Interviewer: The target is an ESAT-6-like protein from Cellulomonas.

Target sequence: MDHLAQAARDRVPDRGERGELGEDPRYAARMSELKVDPDELDSAVADIRASVTNVETSLDTLTVDLQSLSAQWTGAASDAFQSAYRSWNGDMSRMAANLRAIADLLHRASVAYTRTEAAVVERCS

Starting minibinder sequence: DDDDDDDAAARFAAILAAPKRRQRRDLRRAADKINRILDALDDDDDDDDAIRRVLPPMYRFVDSM

Computed backbone of the complex, before any changes:
Amino acid sequence: MDHLAQAARDRVPDRGERGELGEDPRYAARMSELKVDPDELDSAVADIRASVTNVETSLDTLTVDLQSLSAQWTGAASDAFQSAYRSWNGDMSRMAANLRAIADLLHRASVAYTRTEAAVVERCS
Amino acid sequence: DDDDDDDAAARFAAILAAPKRRQRRDLRRAADKINRILDALDDDDDDDDAIRRVLPPMYRFVDSM
């Protein structure tokens, strides 16, 4: 498996005749890479933050529901499940915190991107 | 002995199934948005490196849910 994956990376691609056709209309299509609009970036940050809130709320609800149900099931197996859930809840909380930290970094990138755009516009006026 | 514990484990798994699926979807959606943004940004920023360290463990965790 890993050997085949490496060989696939080394193989000549089965693509067509792309290459150094810079003056053709196909060059313009190649320049159609995704551009980051600051407003779209801010919207994405808000969506990420909403997802984090949804996860945190869901974890709180599950914790309460499972505590209620575990009162009906006791013993060593129940203790093992409660311990596993506690560990999983911690992992989920850590992922949510990581997402929140990333949202903060992306917001900072949005501000920096807006400054660069303004500088370019000023230069081209 | 073990049969009763297995039945209880199945009940807890069933209770968790739908909420975990929704949580997995929400986390994956967020990770995909982050990944798309990173692809659009230049790679000459230290903040990109910090995000790149977090993203693969996130995907692995989501896939294990």

All structures and binding outcomes here are computed rather than measured.

In the binder's first helix, A9 rests against the target's F81. Does A9T bring about stronger predicted binding?

Designer: No, predicted binding weakens. No reliable pose emerges, so I can only infer that a branched, polar side chain fits poorly beside that ring. The starting design remains our template, the best so far.

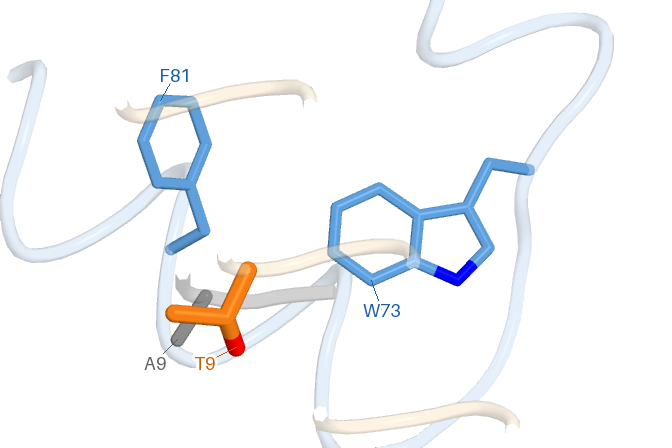
A9T near target W73 and F81, with the old side chain gray, the new one orange and target residues blue. These views use one predicted model apiece and draw its polar contacts as dashes; the text counts only contacts that most of the models share.

Interviewer: Binder F12 sits against target L66, L69 and W73. Would you expect F12Y to destabilise the complex?

Designer: No, its stability likely stays the same. Tyrosine keeps those contacts, reaches target F81 and hydrogen-bonds to Q82. The new bond may only repay the cost of taking the hydroxyl out of water. F12 stays.

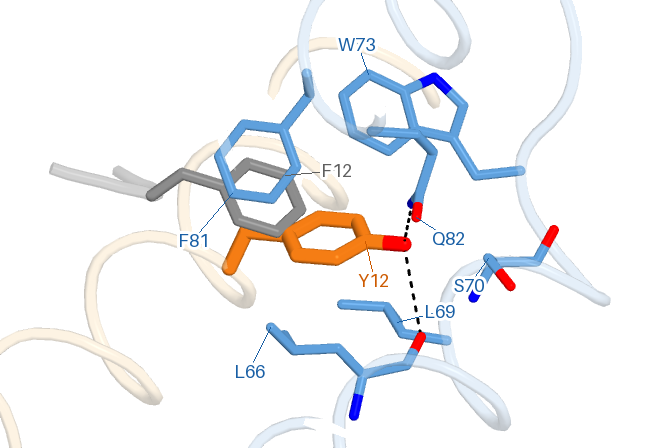
F12Y with target L66, L69, W73, F81 and Q82.

Interviewer: Binder A8 touches target W73. Does A8L give the target a stronger partner?

Designer: No, an equivalent one is predicted. Leucine still meets only W73, so its extra bulk apparently adds little. A8 stays.

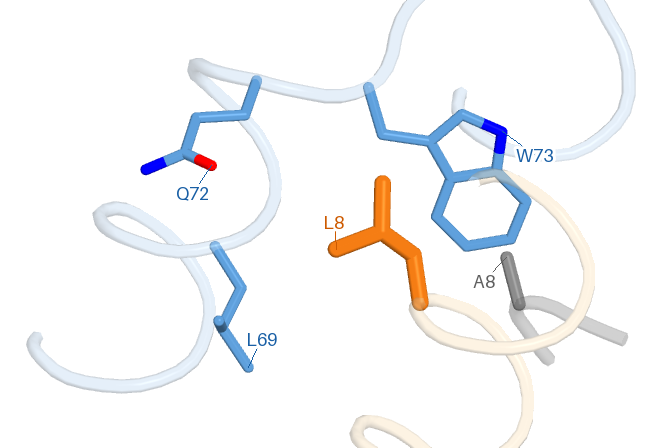
A8L with target L69, Q72 and W73, the old binder overlaid on the new pose.

Interviewer: P19, within the binder's first helix, contacts target L62. Would P19L hurt the binder's grip?

Designer: Yes, it should weaken binding, so it is dropped. Leucine usually suits helices better than proline, but there is no dependable pose to explain this result.

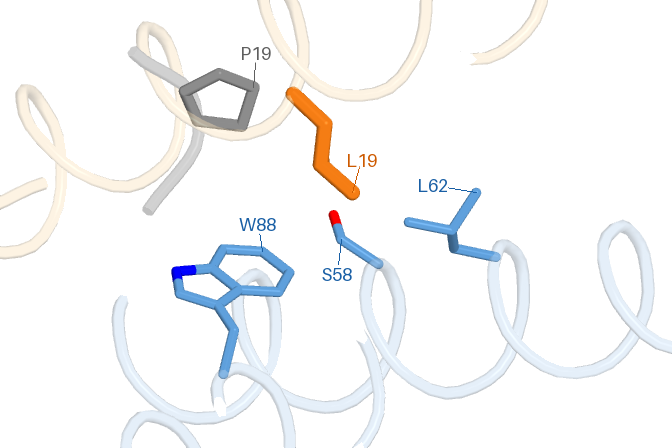
P19L with target S58, L62 and W88.

Interviewer: For that same proline beside L62, describe the predicted consequence of P19Y.

Designer: Improvement. Tyrosine lies against target S58, T61 and L62 and hydrogen-bonds to D65. Given the leucine result, removing proline seems insufficient; a ring with a polar tip probably suits this partly polar patch. This mutant becomes the template.

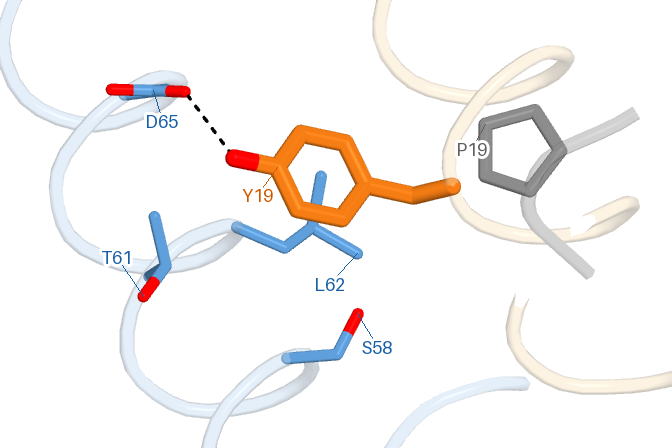
P19Y with target S58, T61, L62 and D65.

Interviewer: Binder K33 touches target A44 and I48 and forms a salt bridge with target D47. Does K33L strengthen binding over the template?

Designer: No, predicted binding matches it. Leucine contacts target D47 and I48, while binder R29 takes over the salt bridge, which may offset the loss. K33 stays.

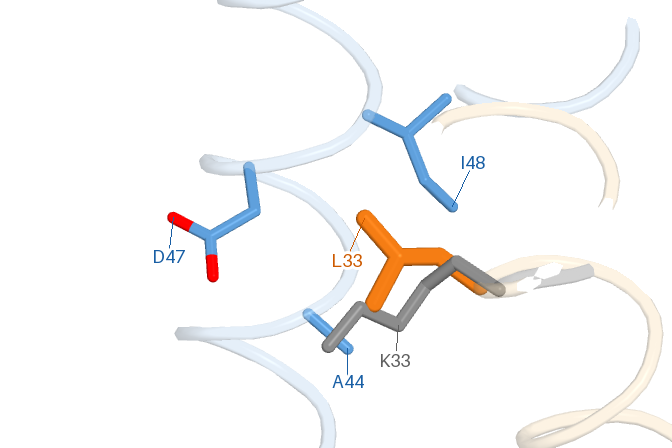
K33L with target A44, D47 and I48.

Interviewer: Binder I34 nestles against target I48 and I102. Would you expect I34M to destabilise the complex?

Designer: Yes, it is likely destabilised. Methionine adds target L99, but binder Q23 loses its hydrogen bond to target W88. The longer, more flexible side chain may shift how the helix sits. I34 stays.

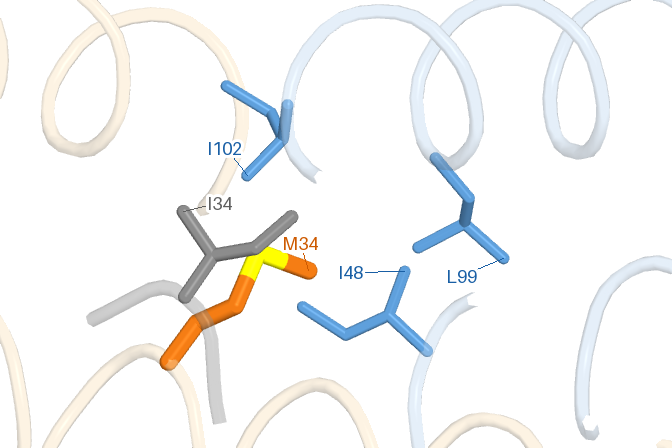
I34M with target I48, L99 and I102.

Interviewer: That Q23 hydrogen-bonds to target S58 and W88 and touches L59. Does Q23Y make a stronger partner?

Designer: Yes, a stronger one is predicted. Tyrosine packs against target S58, L59, W88 and M92, hydrogen-bonding to the S58 side chain and the backbone of S58 and L59. It probably fills a hydrophobic space while satisfying its hydroxyl. This is the new template.

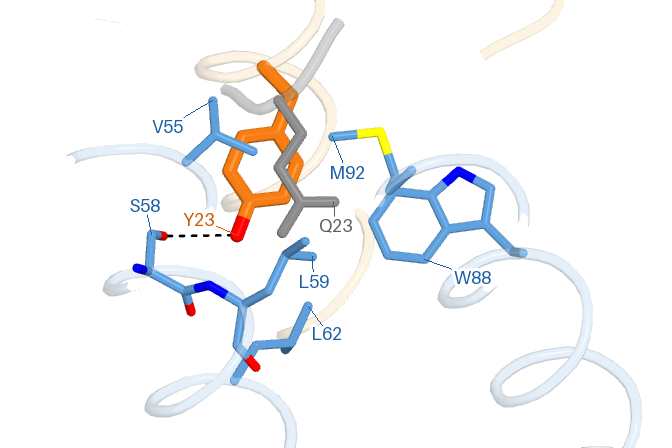
Q23Y with target S58, L59, W88 and M92.

Interviewer: In the binder's second helix, M58 lies on target M95 and L99. Would M58Y hurt the grip?

Designer: Yes, predicted binding weakens. Tyrosine touches the same residues without gaining a hydrogen bond, so its hydroxyl may go unsatisfied in this setting. M58 stays.

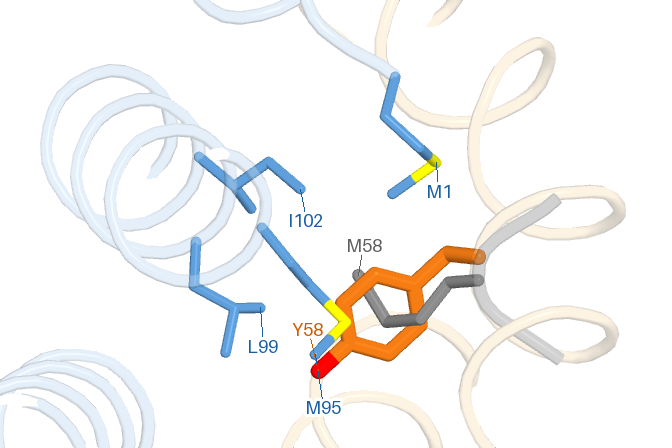
M58Y with target M95, L99 and I102.

Interviewer: The binder's own D47, also in the second helix, touches target L105 and forms a salt bridge with R108. What is predicted for D47E?

Designer: Decline. Glutamate keeps both interactions, so the contacts don't explain it. Aspartate stays.

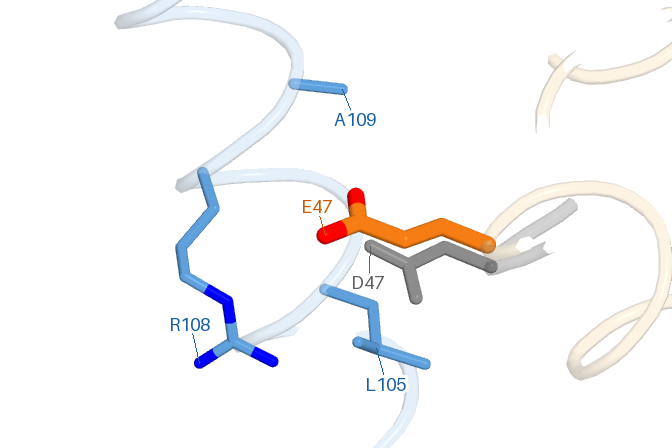
Binder D47E with target L105, R108 and A109.

Interviewer: Binder Y23 hydrogen-bonds to target S58 and L59 and packs against W88 and M92. Does Y23I bring about stronger binding?

Designer: No, modelled binding weakens. Isoleucine touches target V55, S58 and L59, but loses W88, M92 and the hydrogen bonds. Hydrophobicity alone seems insufficient, and Y23 stays.

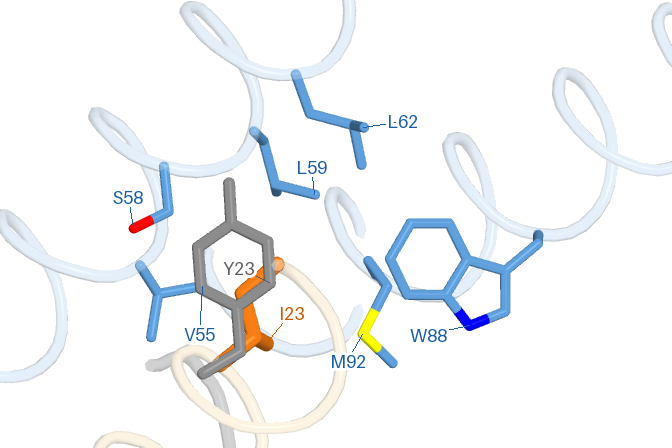
Y23I with target V55, S58, L59, W88 and M92.

Interviewer: Would you expect Y23A, replacing that same tyrosine, to destabilise the complex?

Designer: Yes, it is likely destabilised. Alanine still touches target W88 and M92 but gives up S58 and L59, probably leaving the space underfilled. The template is unchanged.

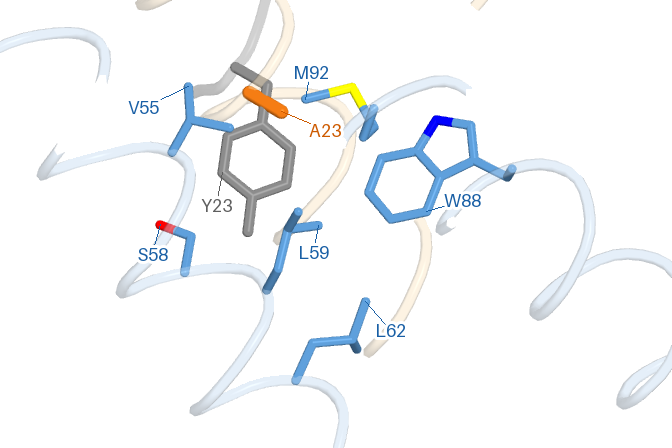
Y23A with target S58, L59, W88 and M92.

Interviewer: Binder I51, in the second helix, meets target I102, L105 and L106. Does I51L give the target a stronger partner?

Designer: No, the prediction is a far weaker one, with no trustworthy pose. The two residues are isomers, so this patch may depend on exactly where the side chain branches. I51 stays.

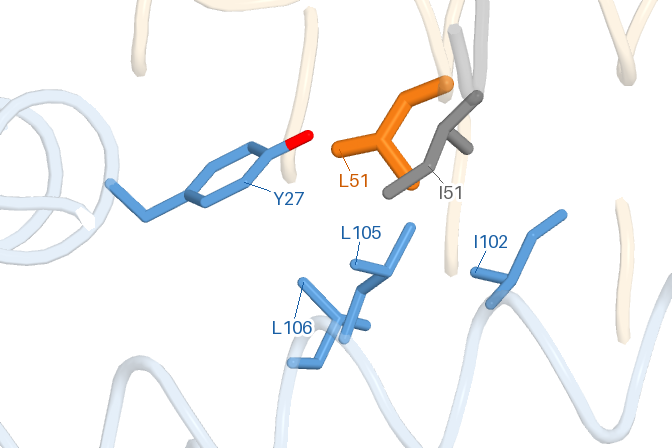
I51L with target I102, L105 and L106.

Interviewer: Back at binder Y23, between target S58, L59, W88 and M92, would Y23W hurt the grip?

Designer: Yes, it should weaken binding. Tryptophan adds target V55 and L62 and still hydrogen-bonds to S58, but the backbone bonds disappear, as does the bond from binder Y19 to target D65. Tyrosine's size and hydroxyl position seem to fit better, so it stays.

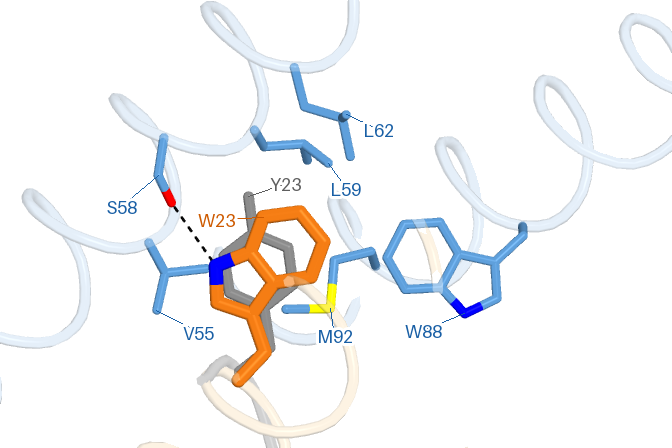
Y23W with target V55, S58, L59, L62, W88 and M92.

Interviewer: Binder A9 now touches both W73 and F81 on the target. Describe the predicted effect of A9N.

Designer: Decline, and a large one. Asparagine keeps W73 but loses F81, and binder F12 and I15 lose target Y85 and L66 respectively. Together with the threonine result, this suggests the aromatic rings favor something small and nonpolar. A9 stays.

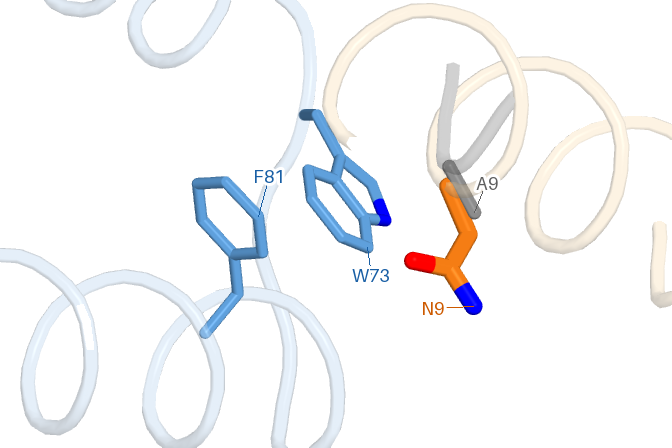
A9N with target W73 and F81.

Interviewer: A31, in the binder's first helix, has no consistent contact with the target. Does A31F bring about stronger binding?

Designer: Yes, stronger binding is predicted. Phenylalanine reaches target M95 and L99, while binder L27 gains target V55 and binder M58 gains N98 and I102. The ring probably fills a hydrophobic gap and settles its neighbours. This mutant becomes the template.

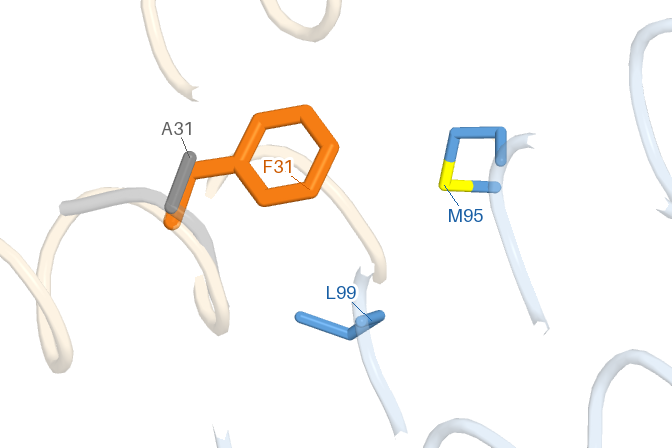
A31F with target M95 and L99.

Interviewer: Binder M58 now contacts target M95, N98, L99 and I102. Would you expect M58Y to destabilise this complex?

Designer: No, stability likely stays the same. Tyrosine loses I102 but now hydrogen-bonds to target N98. F31 may position it so the hydroxyl finds a partner, which could explain why the earlier penalty disappears. M58 stays.

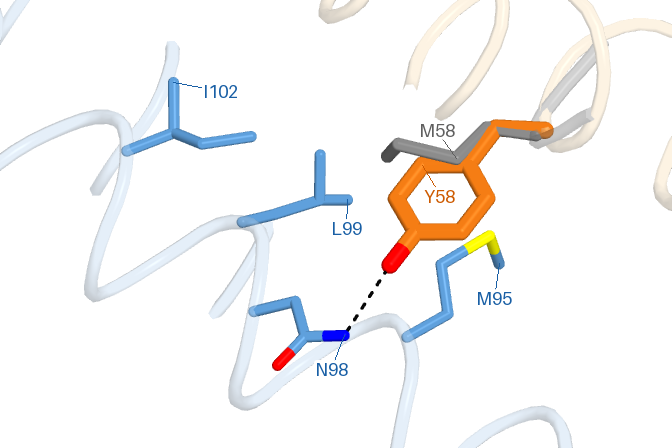
M58Y with target M95, N98, L99 and I102.

Interviewer: Binder L16, in the first helix, rests against target Y85 and W88. Does L16M make a stronger partner?

Designer: No, an equivalent one is predicted. Methionine keeps both and adds target L62, while binder L27 loses target M92. Either hydrophobic side chain seems adequate, and L16 stays.

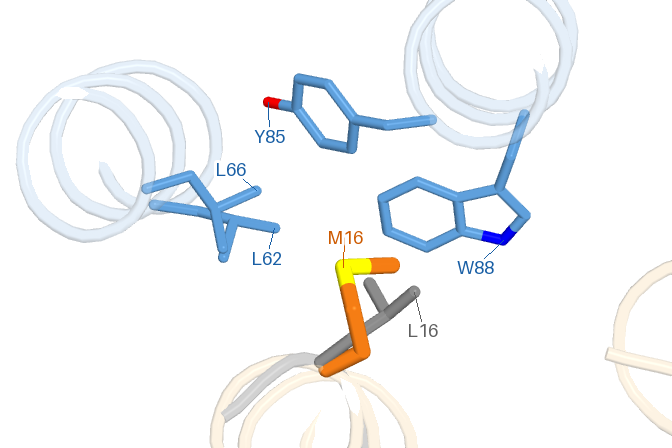
L16M with target L62, Y85 and W88.

Interviewer: Which design comes out best overall?

Designer: P19Y+Q23Y+A31F, which is predicted to bind far better than the starting design, with a confidently modelled interface.

Its sequence is: DDDDDDDAAARFAAILAAYKRRYRRDLRRAFDKINRILDALDDDDDDDDAIRRVLPPMYRFVDSM

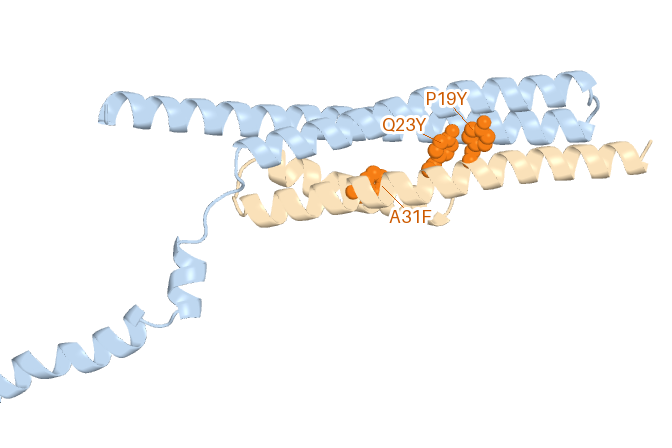
The final complex, with the target pale blue, the binder pale orange and side chains that differ from the start as orange spheres.

Interviewer: What does this target want from a binder?

Designer: The predictions favor a long hydrophobic face with well-placed aromatic rings. Binder position 19 favors tyrosine, covering target L62 and bonding to D65. Position 23 favors tyrosine too, packing against target W88 and M92 while bonding to S58 and L59. Position 31 favors phenylalanine against target M95 and L99.

Around these, they favor keeping a small alanine at 9, beside target W73 and F81; isoleucine at 34 and 51, near target I102; and aspartate at 47, opposite target R108. There is more freedom at binder positions 8, 12, 16 and 33, and position 58 accepts tyrosine once F31 is present.

They argue against larger polar residues at 9, leucine at 19, and isoleucine, alanine or tryptophan at 23. Conservative substitutions also need care, since I34M, D47E and especially I51L all weaken predicted binding. Extra contacts alone are not enough; shape and hydrogen-bond placement appear to matter more.